Minibinder variants against a DUF4440 domain-containing protein

The target is a DUF4440 domain-containing protein from Streptomycetaceae.

Target sequence: MAEAVAEPEGGNMTSADMDGVRGADADVVRELEERRFRAVVERDLDDFAGLAHPDLAYIHSSGTVDTLESFVAKCESGYFVYQRIDHLVDKVSVVGDTAVVIGHMRVNMTAGGIRRQLENRALGVWARGADGTWKLLAHQATAKR

Starting binder sequence: MSKEELKAEIERFAEDHIPEVMKLHKNNKKQTVAFYSRLGEIGEELDAEKDPAEALAMLKQAYEDFKEAVRKKAEAQ

Predicted starting complex, target first:
Amino acid sequence: MAEAVAEPEGGNMTSADMDGVRGADADVVRELEERRFRAVVERDLDDFAGLAHPDLAYIHSSGTVDTLESFVAKCESGYFVYQRIDHLVDKVSVVGDTAVVIGHMRVNMTAGGIRRQLENRALGVWARGADGTWKLLAHQATAKR
Amino acid sequence: MSKEELKAEIERFAEDHIPEVMKLHKNNKKQTVAFYSRLGEIGEELDAEKDPAEALAMLKQAYEDFKEAVRKKAEAQ
Repeated sequence: MAEAVAEPEGGNMTSADMDGVRGADADVVRELEERRFRAVVERDLDDFAGLAHPDLAYIHSSGTVDTLESFVAKCESGYFVYQRIDHLVDKVSVVGDTAVVIGHMRVNMTAGGIRRQLENRALGVWARGADGTWKLLAHQATAKR
Repeated sequence: MSKEELKAEIERFAEDHIPEVMKLHKNNKKQTVAFYSRLGEIGEELDAEKDPAEALAMLKQAYEDFKEAVRKKAEAQ
């Protein structure tokens, strides 16, 4: 029998209560991670930007680092076109207001007119703000070859 | 230059111009979209085994056309 634990009042949380809270947070973050990749493929760049922290660091497998603004501009201009992202989450770790997502991504895309097929390990770092909203703070892709 | 060296030159040329093109994007959105659309066409032709030397020439021309379009927009203002 699975017991979903409501957000307890502070001071008297049990170990089971903390596991339930982290489990629910992990589920939320997992869905947000999938949503951010979907937004990029569907070119819903307003949705992507809404999921991101303004200080986002987006690190590509090439080693190039984009900000939220520069990454969105590259997608908006057509410099980046993501045809397909197959993403599989291996693990979500929630520690306080920080969540780390480790996974794999297979990407079909065009960058500057050049077709790329990439196989990467993917890291997503999410931060929860005071309003309870999770925002993507960092992304890093590392080439598996 | 070999085919492989020419393909590397095409990628380097495109990458070398990304910062300037992207700096201009905010105020020249139609022009940057047209530029990268043209680069996509050139990339497809290269994948279809078009002569890499011709693709590089087309890429350089696409960049000059982009700069001219930006200049014309600025003059119209």

All structures here are computed models of the complex, and the binding outcomes are predictions drawn from them, not measurements.

Q: What does His25Arg, in the binder's first helix, do to the starting design?

A: The variant ranks far lower, so the starting design remains the baseline. His25 rests against the target's Ala73, Glu76 and Ser77 and hydrogen-bonds to Glu76. Arginine keeps only the Ala73 contact, and the salt bridge from binder Asp47 to target Arg115 also goes. Although arginine could pair with a glutamate, it seems too long to do so here.

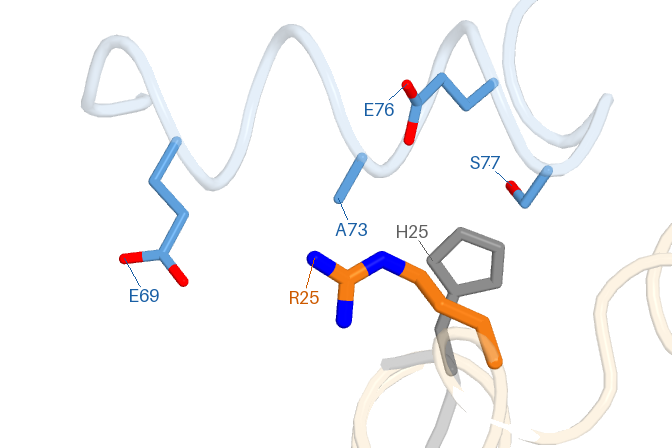
His25Arg, with the old side chain in gray, the new one in orange, and target residues Glu69, Ala73, Glu76 and Ser77 in blue. Each close-up shows one of several predicted models, with close polar atoms joined by dashes; only those that persist from model to model count as bonds in the text.

Q: How does Glu44Tyr, in the binder's second helix, fare?

A: It scores above the start and becomes the baseline. Glu44 forms a salt bridge with target Arg115, whereas tyrosine only grazes that residue. Elsewhere, binder Lys29 settles against target Glu76. The salt bridge appears dispensable, though the local contacts do not explain the gain.

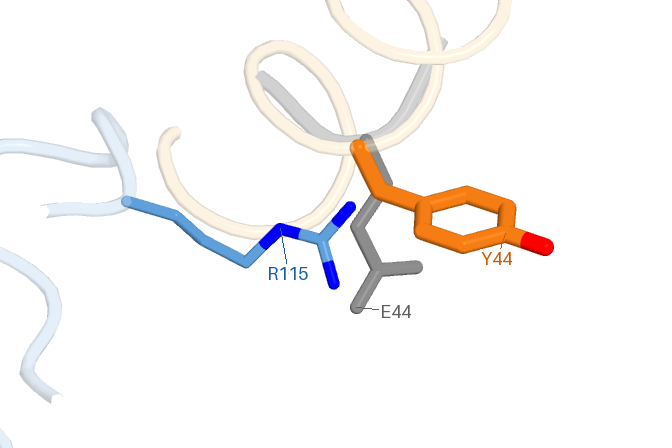
Glu44Tyr beside the target's Arg115.

Q: What follows from Glu49Gly, in a binder loop?

A: Predicted affinity is lower, and Glu49 stays. Neither residue has a lasting contact with the target, so the cause may lie within the binder, where glycine could make the loop too flexible.

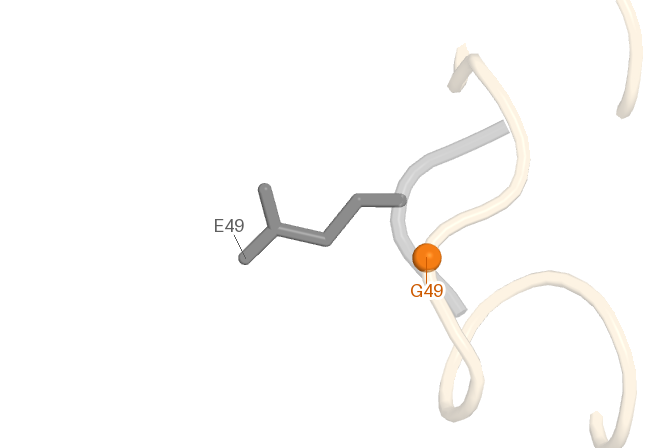
Glu49Gly, with no target residue near enough to be drawn.

Q: What about Leu59Phe, in the binder's third helix?

A: This mutation outperforms the baseline in silico and is carried forward with Tyr44. Leucine makes no consistent contact with the target, while the larger phenylalanine ring reaches its Gly113 and Ile114. That patch suits a nonpolar side chain, although this step alone cannot show that the new packing causes the gain.

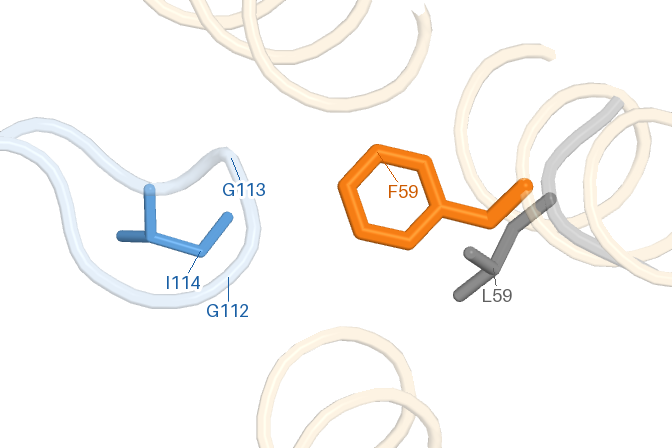
Leu59Phe with target residues Gly112, Gly113 and Ile114.

Q: How does the binder respond to Ile18Met in its first helix?

A: It is predicted to bind better, and the baseline now carries Glu44Tyr + Leu59Phe + Ile18Met. Isoleucine lies against target Tyr79, and methionine keeps that contact while extending to target Lys74. A longer, unbranched side chain probably fits more easily between the aromatic ring and the hydrocarbon part of the lysine.

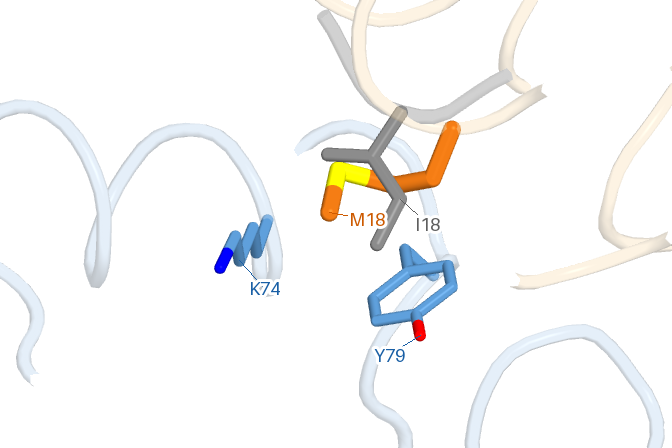
Ile18Met next to Lys74 and Tyr79 of the target.

Q: What is the effect of Gly43Leu, in the binder's second helix?

A: It scores far below the baseline and is dropped. Gly43 only brushes the target's Gly113 and Arg115. Leucine presses on target Gly113 and Ile114, but binder Ala14 loses target Gly112, and binder Phe59 loses Gly113. The added bulk may wedge the binder away from this part of the target.

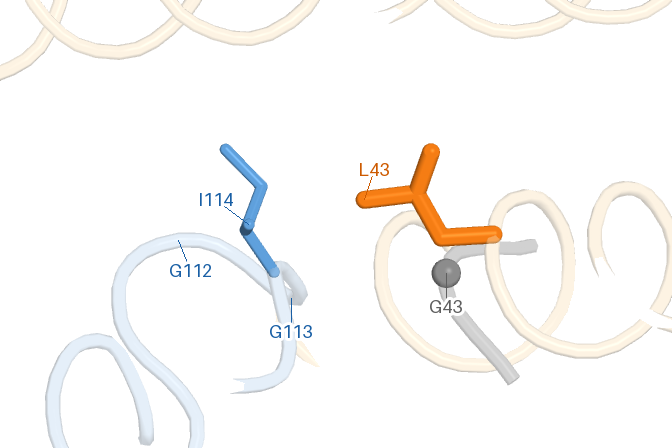
Gly43Leu with the target's Gly112, Gly113 and Ile114.

Q: Where does Tyr36Gln, also in the second helix, leave the design?

A: It ranks far lower, so Tyr36 is retained. The tyrosine spans the target's Ser77, Gly78, Tyr79 and Gly112, linking stretches that are distant in sequence. With glutamine, the binder cannot be placed reliably, so there are no new contacts to interpret. A slim polar side chain probably cannot replace the broad face of the ring.

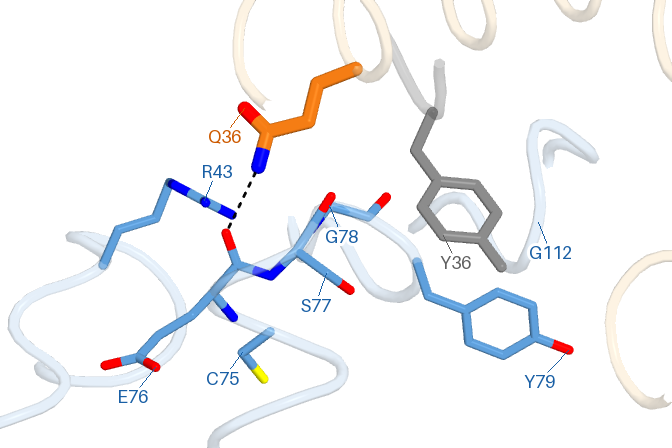
Tyr36Gln among target residues including Ser77, Gly78, Tyr79 and Gly112.

Q: How does Met18Tyr, in the binder's first helix, compare with the baseline?

A: It underperforms in silico, and Met18 stays. Like methionine, tyrosine touches target Lys74 and Tyr79, but binder Met22 loses Lys74, and binder His25 and Lys29 no longer nestle against target Glu76. New contacts from binder Ile10 to target Ile114 and from binder Thr32 to target Ser77 do not compensate. The rigid ring seems to fit at its neighbors' expense.

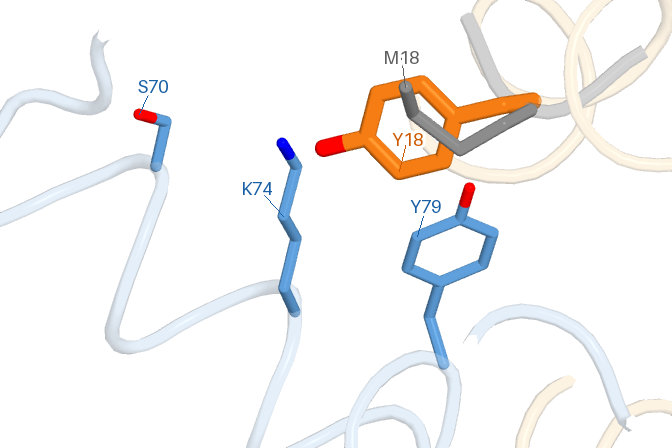
Met18Tyr with target residues Ser70, Lys74 and Tyr79.

Q: What happens with Thr32Asp, in the binder's second helix?

A: Predicted affinity is far lower, and the mutation is set aside. Thr32 has only a glancing contact with target Ser77, and the aspartate variant yields no trustworthy arrangement of the complex. So light a contact hardly explains the drop, but a negative charge may be unwelcome near target Glu76, and aspartate also tends to weaken helices.

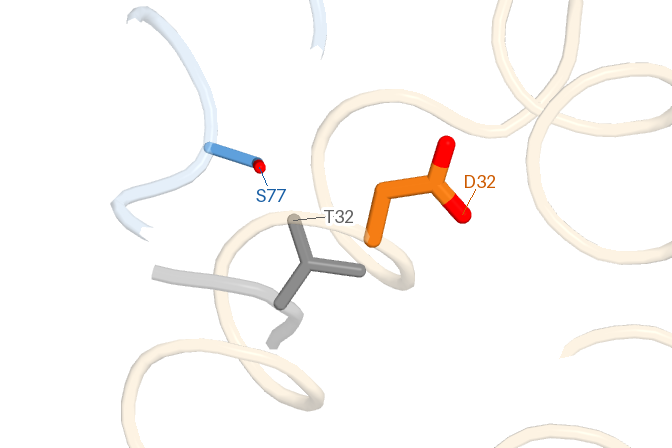
Thr32Asp beside the target's Ser77.

Q: What does Ile10Ser do in the binder's first helix?

A: The variant scores about level with the baseline, which keeps Ile10. Both side chains merely skim target Ile114, suggesting that this position adds little to the interface. Binder Phe59 loses its contact with target Gly113 at no evident cost.

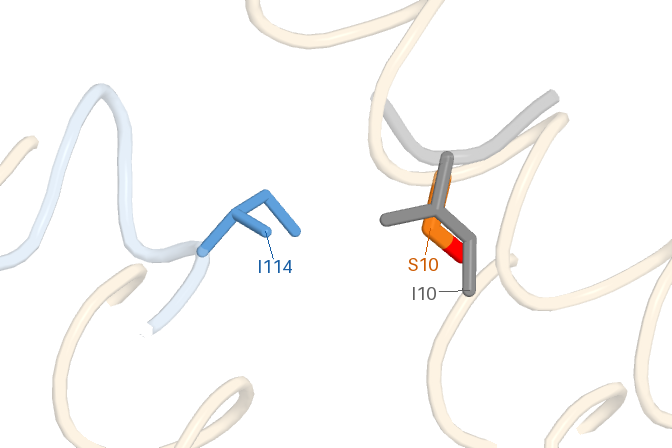
Ile10Ser near Ile114 of the target.

Q: How does Met18Pro, in the same helix, turn out?

A: The design is predicted to bind worse, so methionine remains. Proline keeps the contact with target Tyr79 but not the one with Lys74, and binder Phe59 slips off target Gly113. Like isoleucine, proline appears too short to reach the lysine, and it may also strain the helix.

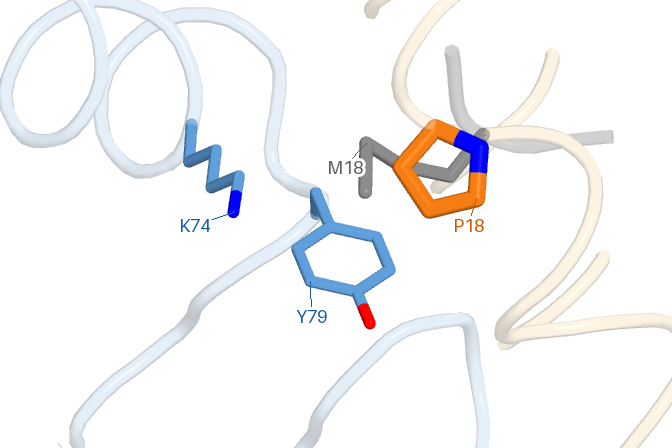
Met18Pro with the target's Lys74 and Tyr79.

Q: What comes of Lys29Met, in the binder's second helix?

A: This step ranks far lower and is not kept. Methionine still lies against target Glu76 but cannot form lysine's salt bridge. Binder His25 also loses its hydrogen bond and packing with Glu76 and meets target Ala73 instead, while binder Thr32 picks up target Ser77. The positive charge probably both attracts the glutamate and holds it in place for the histidine.

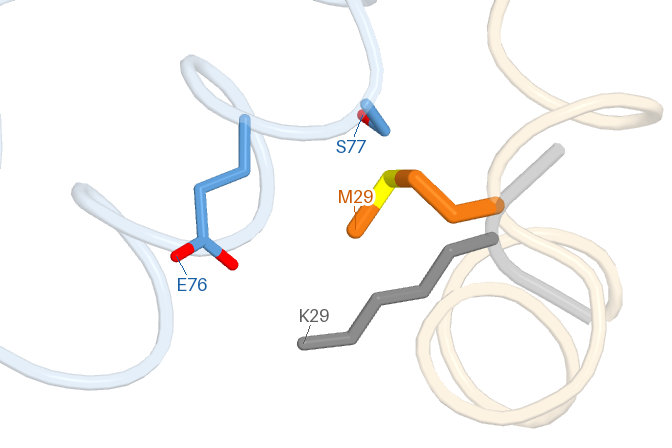
Lys29Met next to target residues Glu76 and Ser77.

Q: How does Gly43Asp, further along that helix, fare?

A: It underperforms by a wide margin in silico, and Gly43 stays. Where glycine hardly meets the target, aspartate leans on its Ile114 and engages its Arg115 through a salt bridge and hydrogen bonds involving the backbone. Yet binder Ala14 and Phe59 lose target Gly112 and Gly113 respectively, just as with leucine. That such different side chains do the same harm suggests a shortage of room, which attractive new contacts cannot offset.

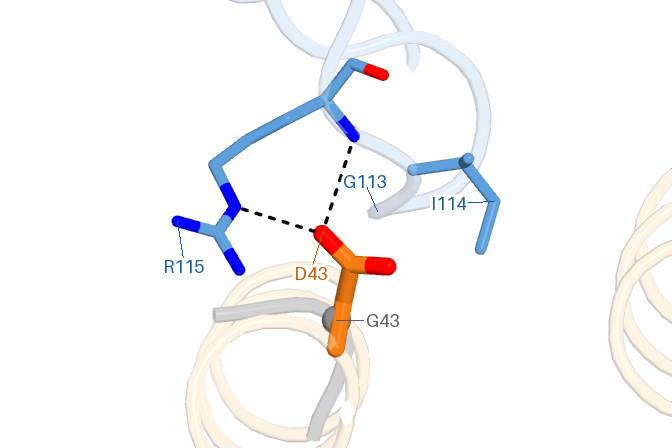
Gly43Asp with Gly113, Ile114 and Arg115 of the target.

Q: What is the result of His25Leu, in the binder's first helix?

A: Binding is predicted to be far worse, and the baseline is unchanged. Leucine keeps the contact with target Ser77 and adds Ala73, while binder Thr32 also comes against Ser77. However, histidine's packing and hydrogen bond with target Glu76 are gone. Filling the space with a nonpolar group is apparently no substitute for that polar link.

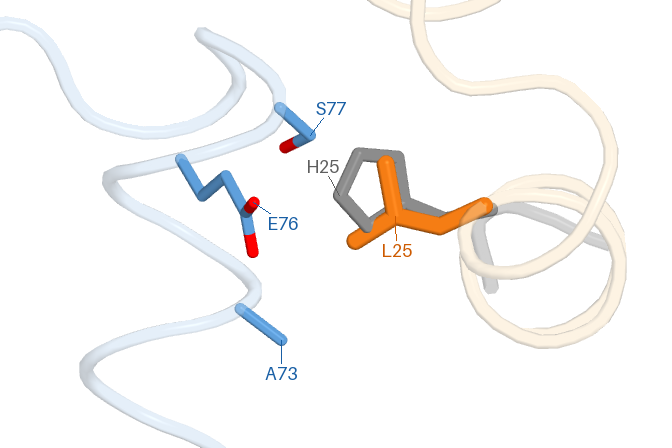
His25Leu with target residues Ala73, Glu76 and Ser77.

Q: And His25Gly, at the same position?

A: It scores far below the baseline, so His25 stays. Glycine has no stable contact with the target. Binder Met22 trades target Ala73 for Tyr79, binder Lys29 loses its packing against target Glu76, and binder Thr32 gains target Ser77. Arginine, leucine and glycine all forfeit the hydrogen bond to Glu76, making its loss the likeliest shared cause.

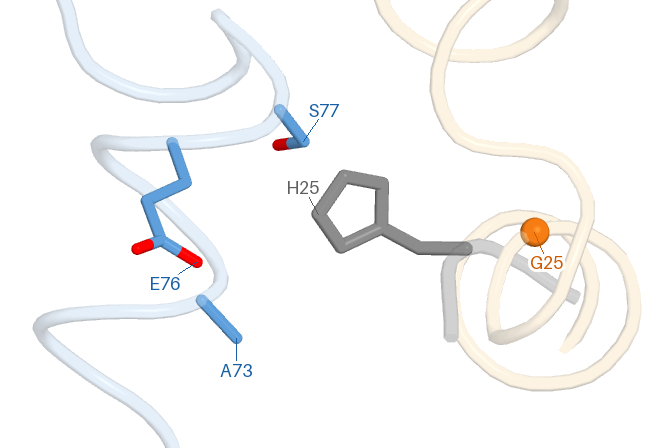
His25Gly beside the target's Ala73, Glu76 and Ser77.

Q: What does Phe59Asn do in the binder's third helix?

A: Predicted affinity is about the same, and the baseline keeps Phe59. Asparagine gives up the ring's contacts with target Gly113 and Ile114, while binder Thr32 moves against target Ser77. The ring's packing therefore seems optional, and the contacts do not fully explain its earlier advantage over leucine.

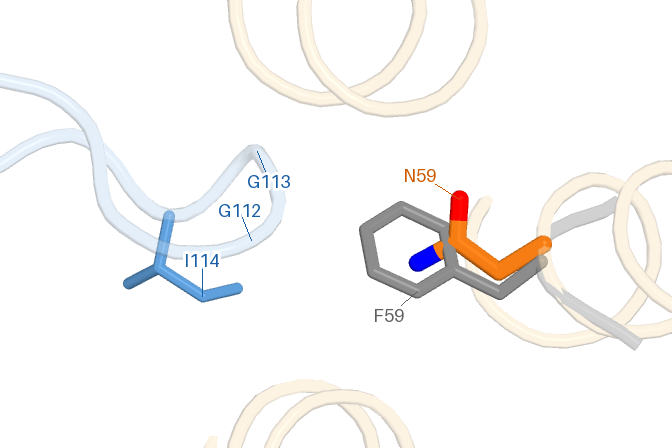
Phe59Asn with target residues Gly112, Gly113 and Ile114.

Q: How does Asp16Asn, in the binder's first helix, compare?

A: It ranks about even with the baseline and is not adopted. Neither residue engages the target in a sustained way, so removing this negative charge appears to matter little.

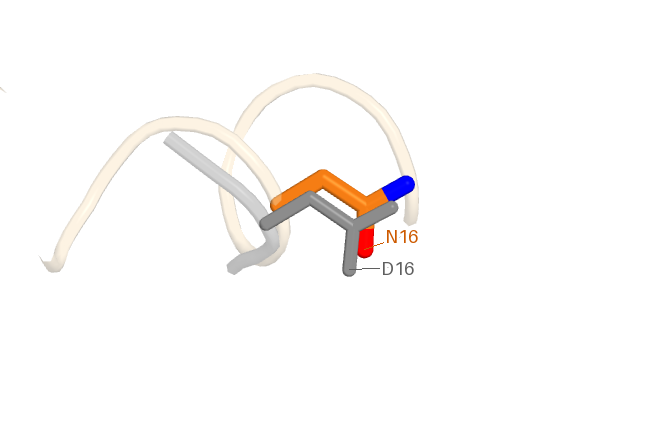
Asp16Asn, with no target residue close enough to show.

Q: What happens with Phe59Asp, in the binder's third helix?

A: The variant is predicted to bind far worse, and Phe59 remains. The ring sits against target Gly113 and Ile114, whereas aspartate leaves the binder's placement uncertain. Since the similarly sized asparagine is tolerated, the negative charge is a likelier cause than the missing ring, either through its nearness to a nonpolar patch or through an effect on the binder's fold.

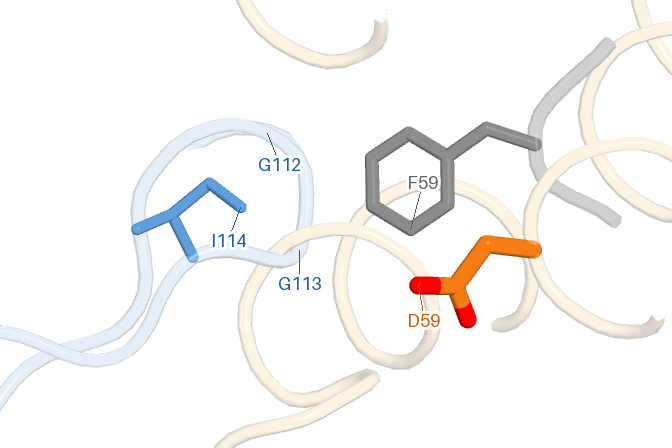
Phe59Asp laid onto the earlier design's pose, with the target's Gly112, Gly113 and Ile114.

Q: What is the effect of Val33Glu, in the binder's second helix?

A: It scores roughly the same as the baseline, which retains Val33. Valine and glutamate both rest against target Ser77, so this contact seems to accept quite different chemistry.

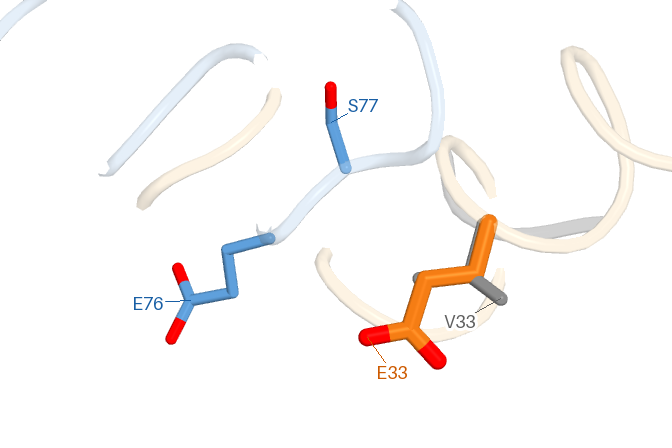
Val33Glu next to Glu76 and Ser77 of the target.

The best design overall carries Ile18Met + Glu44Tyr + Leu59Phe. It ranks far higher than the start, and its interface is modeled with confidence.

Final binder sequence: MSKEELKAEIERFAEDHMPEVMKLHKNNKKQTVAFYSRLGEIGYELDAEKDPAEALAMFKQAYEDFKEAVRKKAEAQ

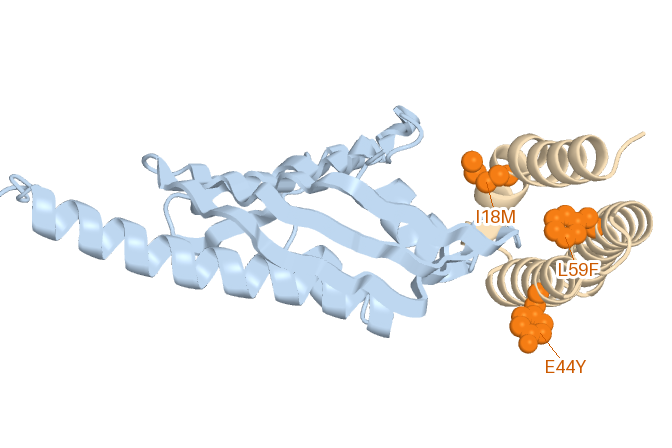
The whole final complex, with the target in pale blue, the binder in pale orange, and the side chains of Ile18Met + Glu44Tyr + Leu59Phe as orange spheres.

The predictions favor a binder that joins the target's helix and loop from Ala73 to Tyr79 with its loop and strand from Gly112 to Arg116. Target Glu76 calls for polar partners: a hydrogen-bonding histidine at binder position 25 and a positively charged lysine at 29. The broad ring of binder Tyr36 bridges the two regions. At binder position 18, flexible methionine does best of the residues tried, reaching target Lys74 and Tyr79 while binder Met22 covers the target helix.

Along the target's strand, the predictions favor glycine at binder position 43, probably because it permits a close approach. Tyrosine is preferred to glutamate at 44 and lies against target Arg115 in the final model. Phenylalanine suits binder position 59, though neutral asparagine does about as well. Binder Glu11 and Asp47 form salt bridges with target Arg116 and Arg115 respectively, and binder Ala14 and Leu39 cover target Gly112, but no step tests these residues or Met22.

The changes to avoid in the binder, according to the predictions, are removing either polar partner of target Glu76, giving up the ring at 36, adding bulk at 43, and placing aspartate at 32 or 59. Tyrosine or proline at 18 and glycine at 49 carry smaller but clear penalties, while positions 10, 16 and 33 tolerate the mutations tried.